Working along an acidic strand and a greasy loop: a nanobody on a Chryseobacterium peptidase

The target is a peptidase from Chryseobacterium, possibly a single domain of it, and the binder is a nanobody. The site poses a mixed chemical problem. One side is a set of strands where acidic side chains sit among hydrophobic ones. The other is a loop offering a valine, a serine, a tyrosine and a methionine. A binder has to satisfy charge and cover grease within a few residues of each other. Every structure and binding effect described here is a computed estimate, and only experiments could confirm it.

Target sequence: MTKINITAKIEKNGESFLFYINIFNISEETLKFNLSNNTGGLARETIHLYDKNKNRLNKGVSYMTPINNVTSLTSIETGESTQVILKANLEEIENDLFLEFKGANFNVKKDKTYYFQIEYLDTKSDMIPFNID

Starting binder sequence: QVQLQESGGGLVQAGGSLRLSCAASGRTAYIYQVAWFRQTPGKEREFVAAIILKDDSTLYADSVKGRLTISRGNAKNTVSLQMNVLKPDDTAVYYCAALLYGDSEDNIYWGQGTQVTVSS

Co-folded model of the target and the binder:
Amino acid sequence: MTKINITAKIEKNGESFLFYINIFNISEETLKFNLSNNTGGLARETIHLYDKNKNRLNKGVSYMTPINNVTSLTSIETGESTQVILKANLEEIENDLFLEFKGANFNVKKDKTYYFQIEYLDTKSDMIPFNID
Amino acid sequence: QVQLQESGGGLVQAGGSLRLSCAASGRTAYIYQVAWFRQTPGKEREFVAAIILKDDSTLYADSVKGRLTISRGNAKNTVSLQMNVLKPDDTAVYYCAALLYGDSEDNIYWGQGTQVTVSS
């Protein structure tokens, strides 16, 4: 059933955000994952954002190549973990502001709090707050 | 939204060249990526090439590498597909697609298509 645990940490660096995602294998078997975001697939499939009231934001697709698909699998032994880093940048377009990951974007507002969450293999991380300033 | 209009299709002999153009209108400031796809009757649309407008990076299907080149066009809000050394297998309807920044999962817009026919 539950085979992994997921945690996240967010660091802001100017107009960039780094989302550090740790995936822990808590099962009794070696697990293999496709953790690449080279085509934006990981971000597109796993990221949820929520506003201050914890309403889920709509997610725009930000990459349209076919996923056809050299699978680059990461093996994680029992009791081990691996880290994935997802980067997002703010992009202003006319009157809109987008938080853009490779593979996904979200319409956001300045001076607002949002929550980040990763869902992978039916497992969710905690909701991690962060601010757009 | 955006409207996309392809042009430049036609009949060409094998080994020849064509230059397709995709002109965008509407909310063009929101366009993030432009791509070309192609489709033959009875088959699914097949990815051909893409350009990301932020940094002009490009991506090509293996079947067209070295023969087709996607680039920004000469006119504003245009993207071009230069097609060289054309083969009968390149015969298809070619579609331009634009991916926009947005808060909707349906943020891809398609043109009407332009026919390319390569004769032997």

Numbering runs sequentially along each chain, not by an antibody scheme. In the starting model, the binder's first CDR sends R27 and Y30 to the target's D96, with Y30 also covering I93 and F98, while Q33 and A35 rest on the target's M64. K54, in the second CDR, pairs with the target's E91 and E100. The third CDR lays L99 over the target loop V61 to M64 and Y101 over the strands. Each step below changes the parent sequence, meaning the best design so far.

Step 1. The change is Y101I+G102Y, two neighbors in the third CDR. In the parent, Y101 covers the target's I93, F98, E100 and N105 and hydrogen-bonds to E100, while the backbone of G102 hydrogen-bonds to N105. Once the Y101I+G102Y variant is adopted, the binder is predicted to bind the target far more loosely, so the parent sequence stays. The model settles on no trustworthy placement, so there are no new contacts to read. Isoleucine lacks tyrosine's ring and hydroxyl, which may matter here, but the two changes cannot be separated.

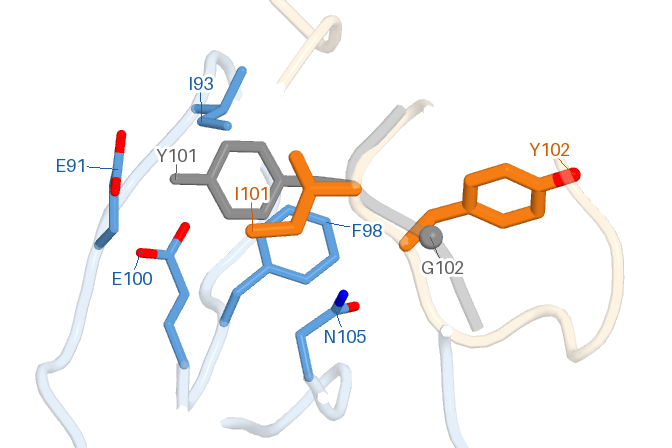
Close-up of Y101I+G102Y beside target residues I93, F98, E100 and N105, with the old side chains in gray, the new ones in orange and the target's residues in blue. Only one of the repeated predictions is pictured each time, with dashes for its possible hydrogen bonds; some don't hold up in repeat predictions, and the text doesn't count them.

Step 2. The change is Y101N+N107S, also in the third CDR. Y101 has the strand contacts just described; N107 has no steady contact with the target. The affinity conferred by Y101N+N107S is predicted to trail that of the parent sequence by a wide margin, and the parent is kept. Again the variant finds no reliable placement. Asparagine is polar but small and not aromatic, so lost coverage of the strands is a plausible cause, though N107S came along with it.

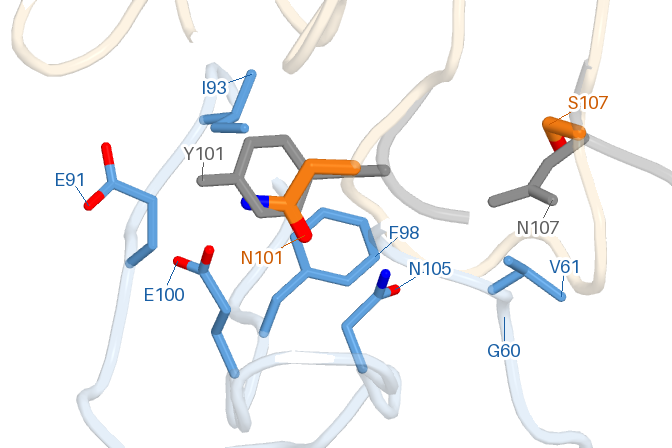
Close-up of Y101N+N107S laid onto the earlier design's pose, near target residues I93, F98, E100 and N105.

Step 3. The change is Y32F+L99K, pairing the first CDR with the third. Y32 rests on the target's S62, and L99 covers V61, S62, Y63 and M64. With Y32F+L99K in place, the target is predicted to be engaged better than by the parent sequence, so this variant becomes the new parent. F32 still sits on S62, K99 keeps V61 and M64, and the binder's E105 now reaches V61. Lysine's long hydrocarbon chain can still cover hydrophobic neighbors, which may be why swapping out leucine is tolerated. Which change brings the gain is not shown.

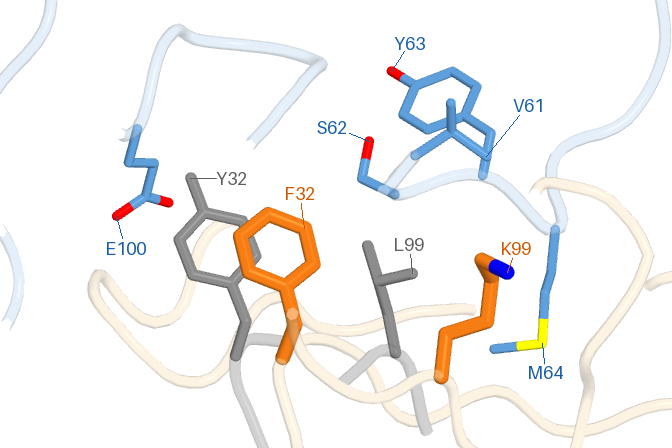
Close-up of Y32F+L99K over the target loop residues V61, S62, Y63 and M64.

Step 4. The change is Q33L, in the first CDR. The Q33 side chain hydrogen-bonds to the backbone of the target's M64 and also packs against that residue. Once the Q33L variant is adopted, the binder is predicted to bind the target much more loosely, and the parent sequence is unchanged. No dependable placement emerges. Leucine is similar in size but cannot hydrogen-bond through its side chain, so the lost polar contact is the likely reason.

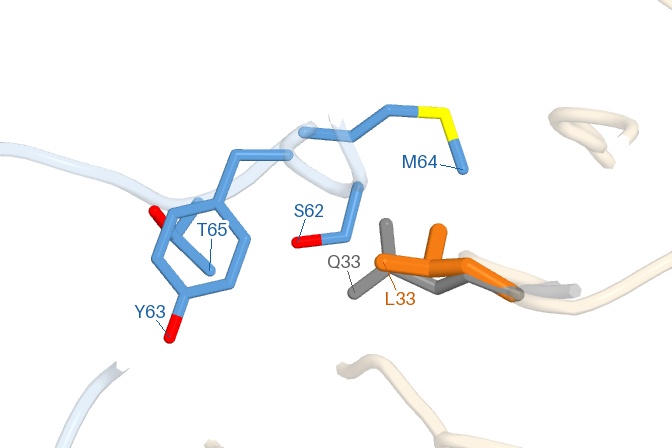
Close-up of Q33L laid onto the earlier design's pose, next to target residues Y63 and M64.

Step 5. The change is Y101W, back in the third CDR. Y101 still covers the target's I93, F98, E100 and N105 and hydrogen-bonds to E100. The affinity conferred by Y101W is predicted to exceed that of the parent sequence, and tryptophan is carried forward. W101 gives up the hydrogen bond but keeps all four packing partners and adds E91. A larger aromatic surface probably more than repays the lost polar contact.

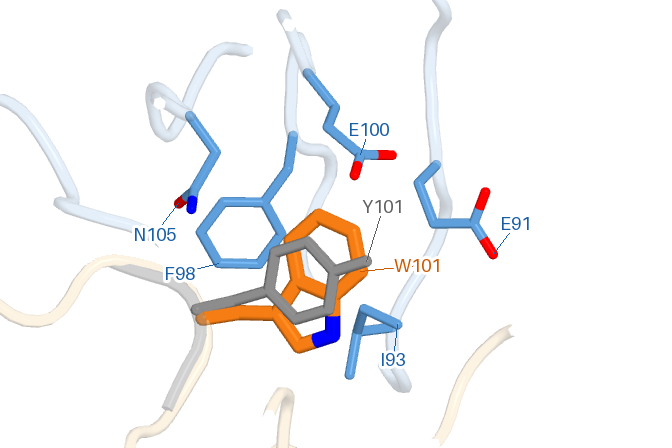
Close-up of Y101W against target strand residues E91, I93, F98, E100 and N105.

Step 6. The change is F32H+K99S. In the current parent, F32 packs on the target's S62 and Y63, and K99 on V61 and M64. With F32H+K99S in place, the target is predicted to be engaged worse than by the parent sequence, which therefore stays. H32 gains a hydrogen bond to E100 but loses its packing on the loop, S99 has only a faint contact with M64, and the binder's K54 now packs on E91. Both new side chains are smaller than the old ones, so reduced coverage of the loop is a reasonable explanation, shared between them.

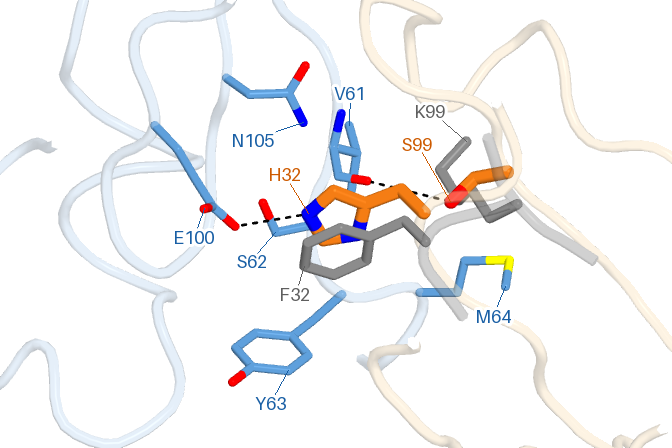
Close-up of F32H+K99S near target residues V61, S62, Y63, M64 and E100.

Step 7. The change is K99R, which keeps the positive charge. K99 packs on the target's V61 and M64. Once the K99R variant is adopted, the binder is predicted to bind the target more loosely, and lysine is retained. R99 holds V61 but loses M64, and the binder's F32 lets go of Y63, while K54 gains packing on E91. Arginine's bulkier end may fit less well, and charge alone does not seem to be what counts here.

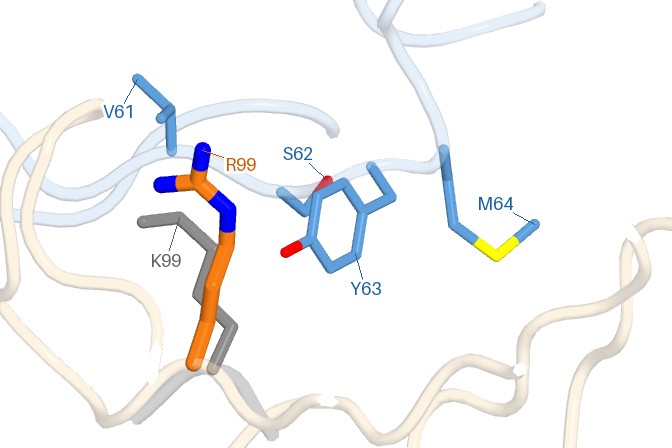
Close-up of K99R beside target residues V61, S62, Y63 and M64.

Step 8. The change is F32Y, which adds one hydroxyl to the ring. F32 packs on the target's S62 and Y63. The affinity conferred by F32Y is predicted to exceed that of the parent sequence, so Y32 joins the new parent. It keeps both loop contacts, packs on E100 as well and hydrogen-bonds to it. The hydroxyl probably earns its place by serving the acid while the ring stays on the loop.

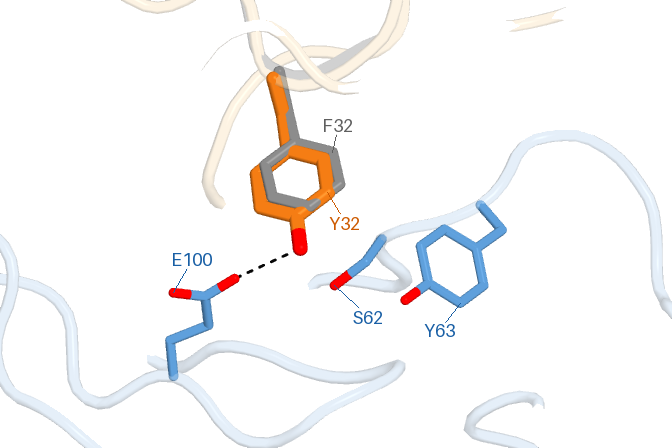
Close-up of F32Y with target residues S62, Y63 and E100.

Step 9. The change is E105A, in the third CDR. E105 forms a salt bridge with the target's R44 and packs on V61. With E105A in place, the target is predicted to be engaged about as well as by the parent sequence, which is kept. A105 still packs on V61, but the salt bridge is gone. Charge pairs often cost nearly as much to strip of water as they return, which may be why this one adds little.

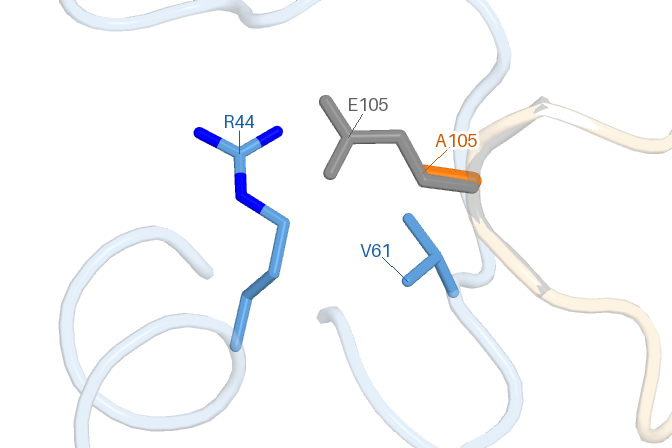
Close-up of E105A near target residues R44 and V61.

Step 10. The change is D106E, one position along. D106 has no steady contact with the target. Once the D106E variant is adopted, the binder is predicted to bind the target about as before, and D106 remains in the parent sequence. E106 makes no steady contact either. The charge is the same and the side chain only slightly longer, so little was likely to shift.

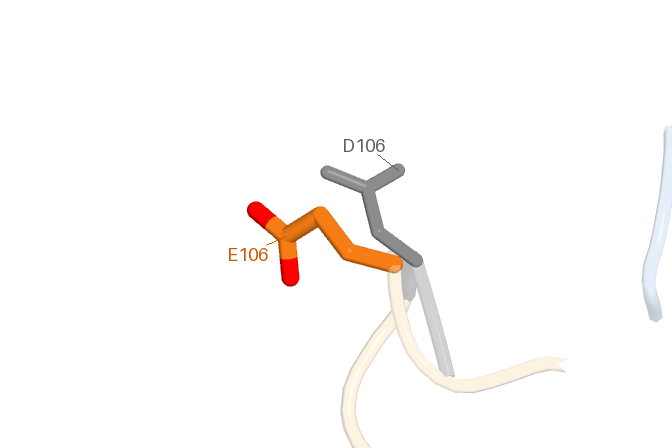
Close-up of D106E, where no target residue is close enough to be drawn.

Step 11. The change is N107D, which puts a negative charge on the next residue. N107 has no steady contact with the target. The affinity conferred by N107D is predicted to roughly equal that of the parent sequence, which stays as it was. D107 is also without a steady partner. The position is probably too far from the target for this added charge to be felt.

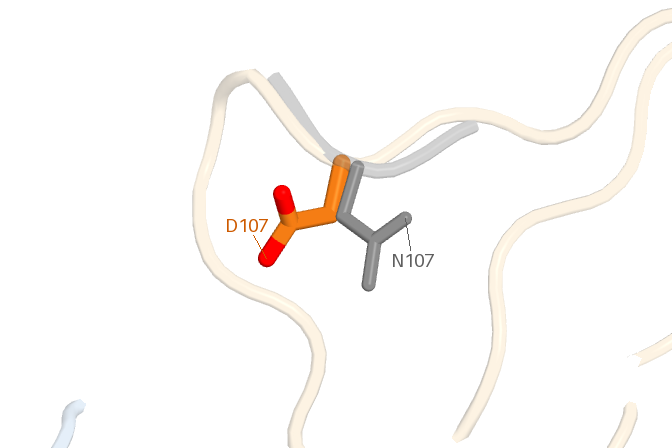
Close-up of N107D, where no target residue is close enough to be drawn.

Step 12. The change is Q33I, in the first CDR. Q33 now packs on the target's Y63 and M64, and its side chain hydrogen-bonds to the backbone of M64. With Q33I in place, the target is predicted to be engaged far worse than by the parent sequence, so glutamine remains. The variant has no trustworthy placement. Like leucine, isoleucine cannot replace the side-chain hydrogen bond, which is again the likely weakness.

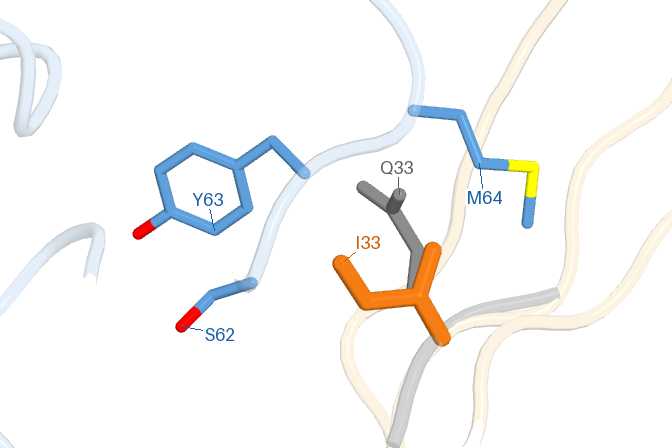
Close-up of Q33I laid onto the earlier design's pose, near target residues S62, Y63 and M64.

Step 13. The change is A35L+A98G. A35, in the first CDR, packs on the target's M64; A98, in the third, only grazes the same residue. Once the A35L+A98G variant is adopted, the binder is predicted to bind the target far more loosely, and both alanines stay. No reliable placement is found. Leucine may be too bulky beside M64, but glycine could also loosen the loop, and this pair cannot tell the two apart.

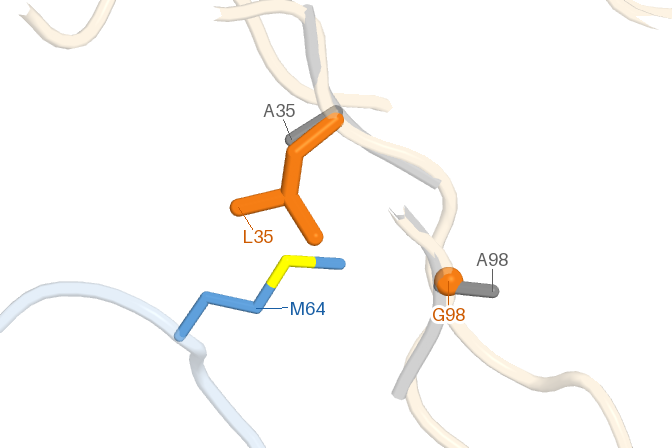
Close-up of A35L+A98G laid onto the earlier design's pose, near target residue M64.

Step 14. The change is I108V, late in the third CDR. I108 packs on the target's M64. The affinity conferred by I108V is predicted to be about equal to that of the parent sequence, which is kept. V108 packs on M64 too. Valine is only slightly smaller and just as hydrophobic, which fits the lack of effect.

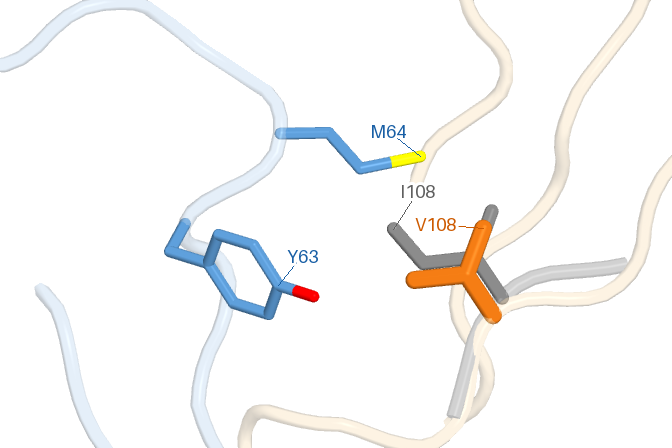
Close-up of I108V beside target residues Y63 and M64.

Step 15. The change is D103E+E105A. The backbone of D103 hydrogen-bonds with the backbone of the target's V61, and E105 has its salt bridge to R44 and its packing on V61. With D103E+E105A in place, the target is predicted to be engaged about as well as by the parent sequence, which is unchanged. E103 keeps the backbone bond, and A105 keeps V61 without the salt bridge. Since the contact at 103 runs through the backbone, a longer acid there probably matters little.

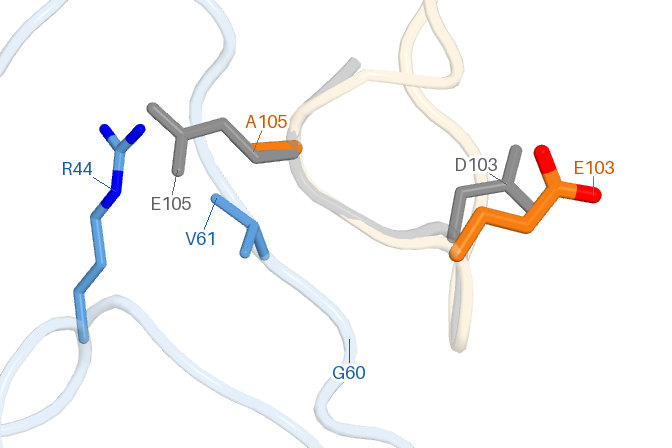
Close-up of D103E+E105A near target residues R44, G60 and V61.

Step 16. The change is K99D, which reverses the charge. K99 packs on the target's V61 and M64. Once the K99D variant is adopted, the binder is predicted to bind the target far more loosely, and lysine stays. D99 hydrogen-bonds to S62 and keeps M64 but loses V61. Elsewhere, Y32 loses its packing on Y63 and E100, and Q33 loses Y63, while F47 and L59 pick up P66 and T65. Aspartate is shorter and oppositely charged, and either difference could be to blame.

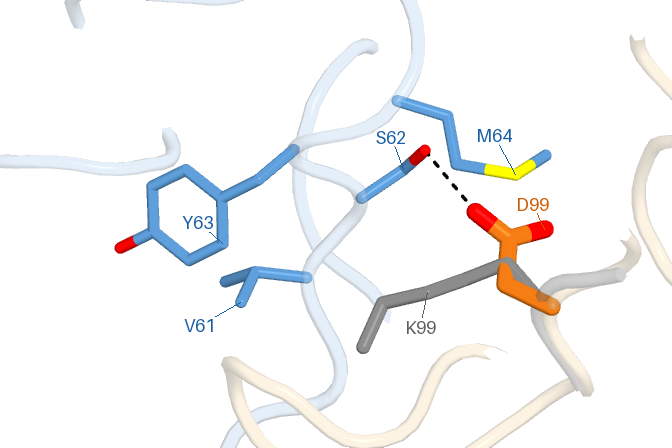
Close-up of K99D over target residues V61, S62, Y63 and M64.

Step 17. The change is Q33E, nearly the same shape with a negative charge. Q33 packs on the target's Y63 and M64 and hydrogen-bonds to the backbone of M64. The affinity conferred by Q33E is predicted to trail that of the parent sequence, so glutamine is kept. E33 retains these contacts and adds a hydrogen bond to the backbone of Y63; Y32 gains one to S62 but loses its packing on Y63. The local contacts do not explain the loss, though burying a charge may carry a cost.

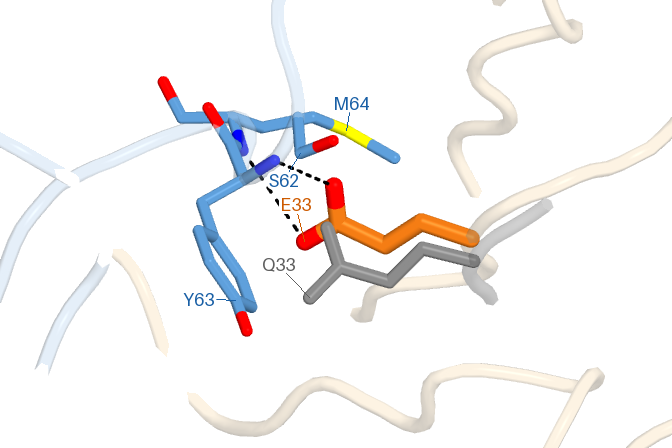
Close-up of Q33E near target residues S62, Y63 and M64.

Step 18. The change is A98L, tested here without a partner. A98 only grazes the target's M64. With A98L in place, the target is predicted to be engaged worse than by the parent sequence, which is retained. L98 touches M64 no more firmly, F37 gains T65, and Y32 loses its packing on Y63. The extra bulk seems to buy no direct contact and may disturb its neighbors.

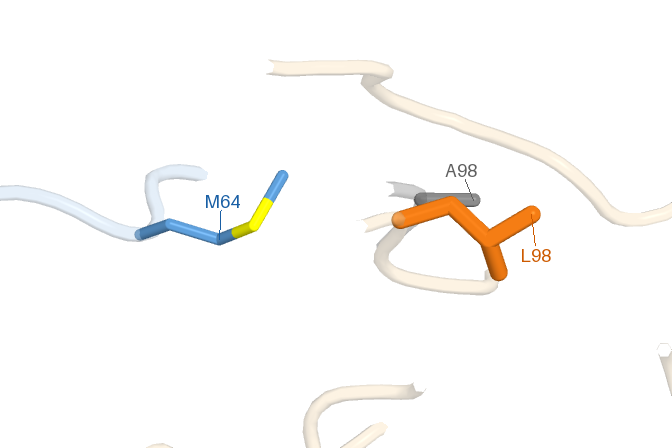
Close-up of A98L near target residue M64.

The best design is the parent that emerged from step 8. It differs from the starting sequence by L99K and Y101W, since position 32 has returned to tyrosine, and it is predicted to bind far better than the start.

Final binder sequence: QVQLQESGGGLVQAGGSLRLSCAASGRTAYIYQVAWFRQTPGKEREFVAAIILKDDSTLYADSVKGRLTISRGNAKNTVSLQMNVLKPDDTAVYYCAAKLWGDSEDNIYWGQGTQVTVSS

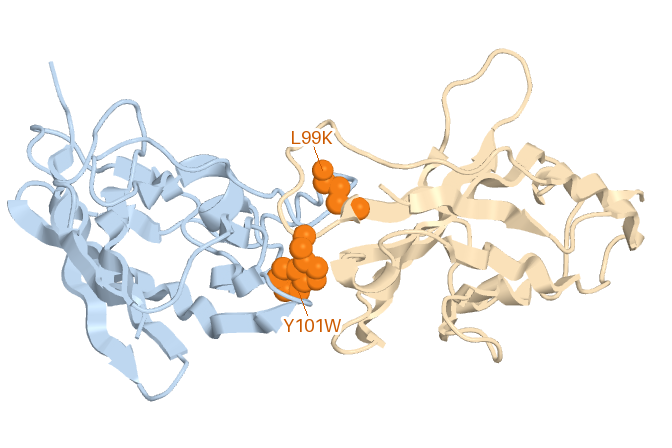
The whole final complex, with the target in pale blue, the binder in pale orange and the side chains that differ from the start as orange spheres.

What does this target want from a binder? The predictions favor a large aromatic side chain at position 101, spread across the target's E91, I93, F98, E100 and N105. Tryptophan does better than tyrosine, while isoleucine and asparagine fare badly, each alongside a second change. At 32 they favor an aromatic ring with a hydroxyl, which covers S62 and Y63 and reaches E100. Phenylalanine offers only the ring; histidine, tested together with K99S, keeps the hydrogen bond but not the packing.

Position 33 calls for a side chain that is polar yet uncharged. Glutamine meets the backbone of M64, the greasy replacements fail badly, and glutamate is weaker. At 99, lysine is favored over arginine and strongly over aspartate. Its advantage over leucine is likely but not isolated, because L99K arrived with Y32F. Still, the later return to tyrosine at 32 improved the prediction, which points toward lysine as the source of that earlier gain.

Near M64, position 98 is best left small, and 35 perhaps too, though A35L was never tried alone. Positions 105, 106, 107 and 108 tolerate the modest single changes tried, and 103 appears to as well, so they offer freedom more than affinity. Y30, R27 and K54 also face the target's acids, but they were never varied, so their importance is only inferred from the modelled contacts. The things to avoid are greasy residues at 33, negative charge at 33 or 99, and the loss of the broad ring at 101.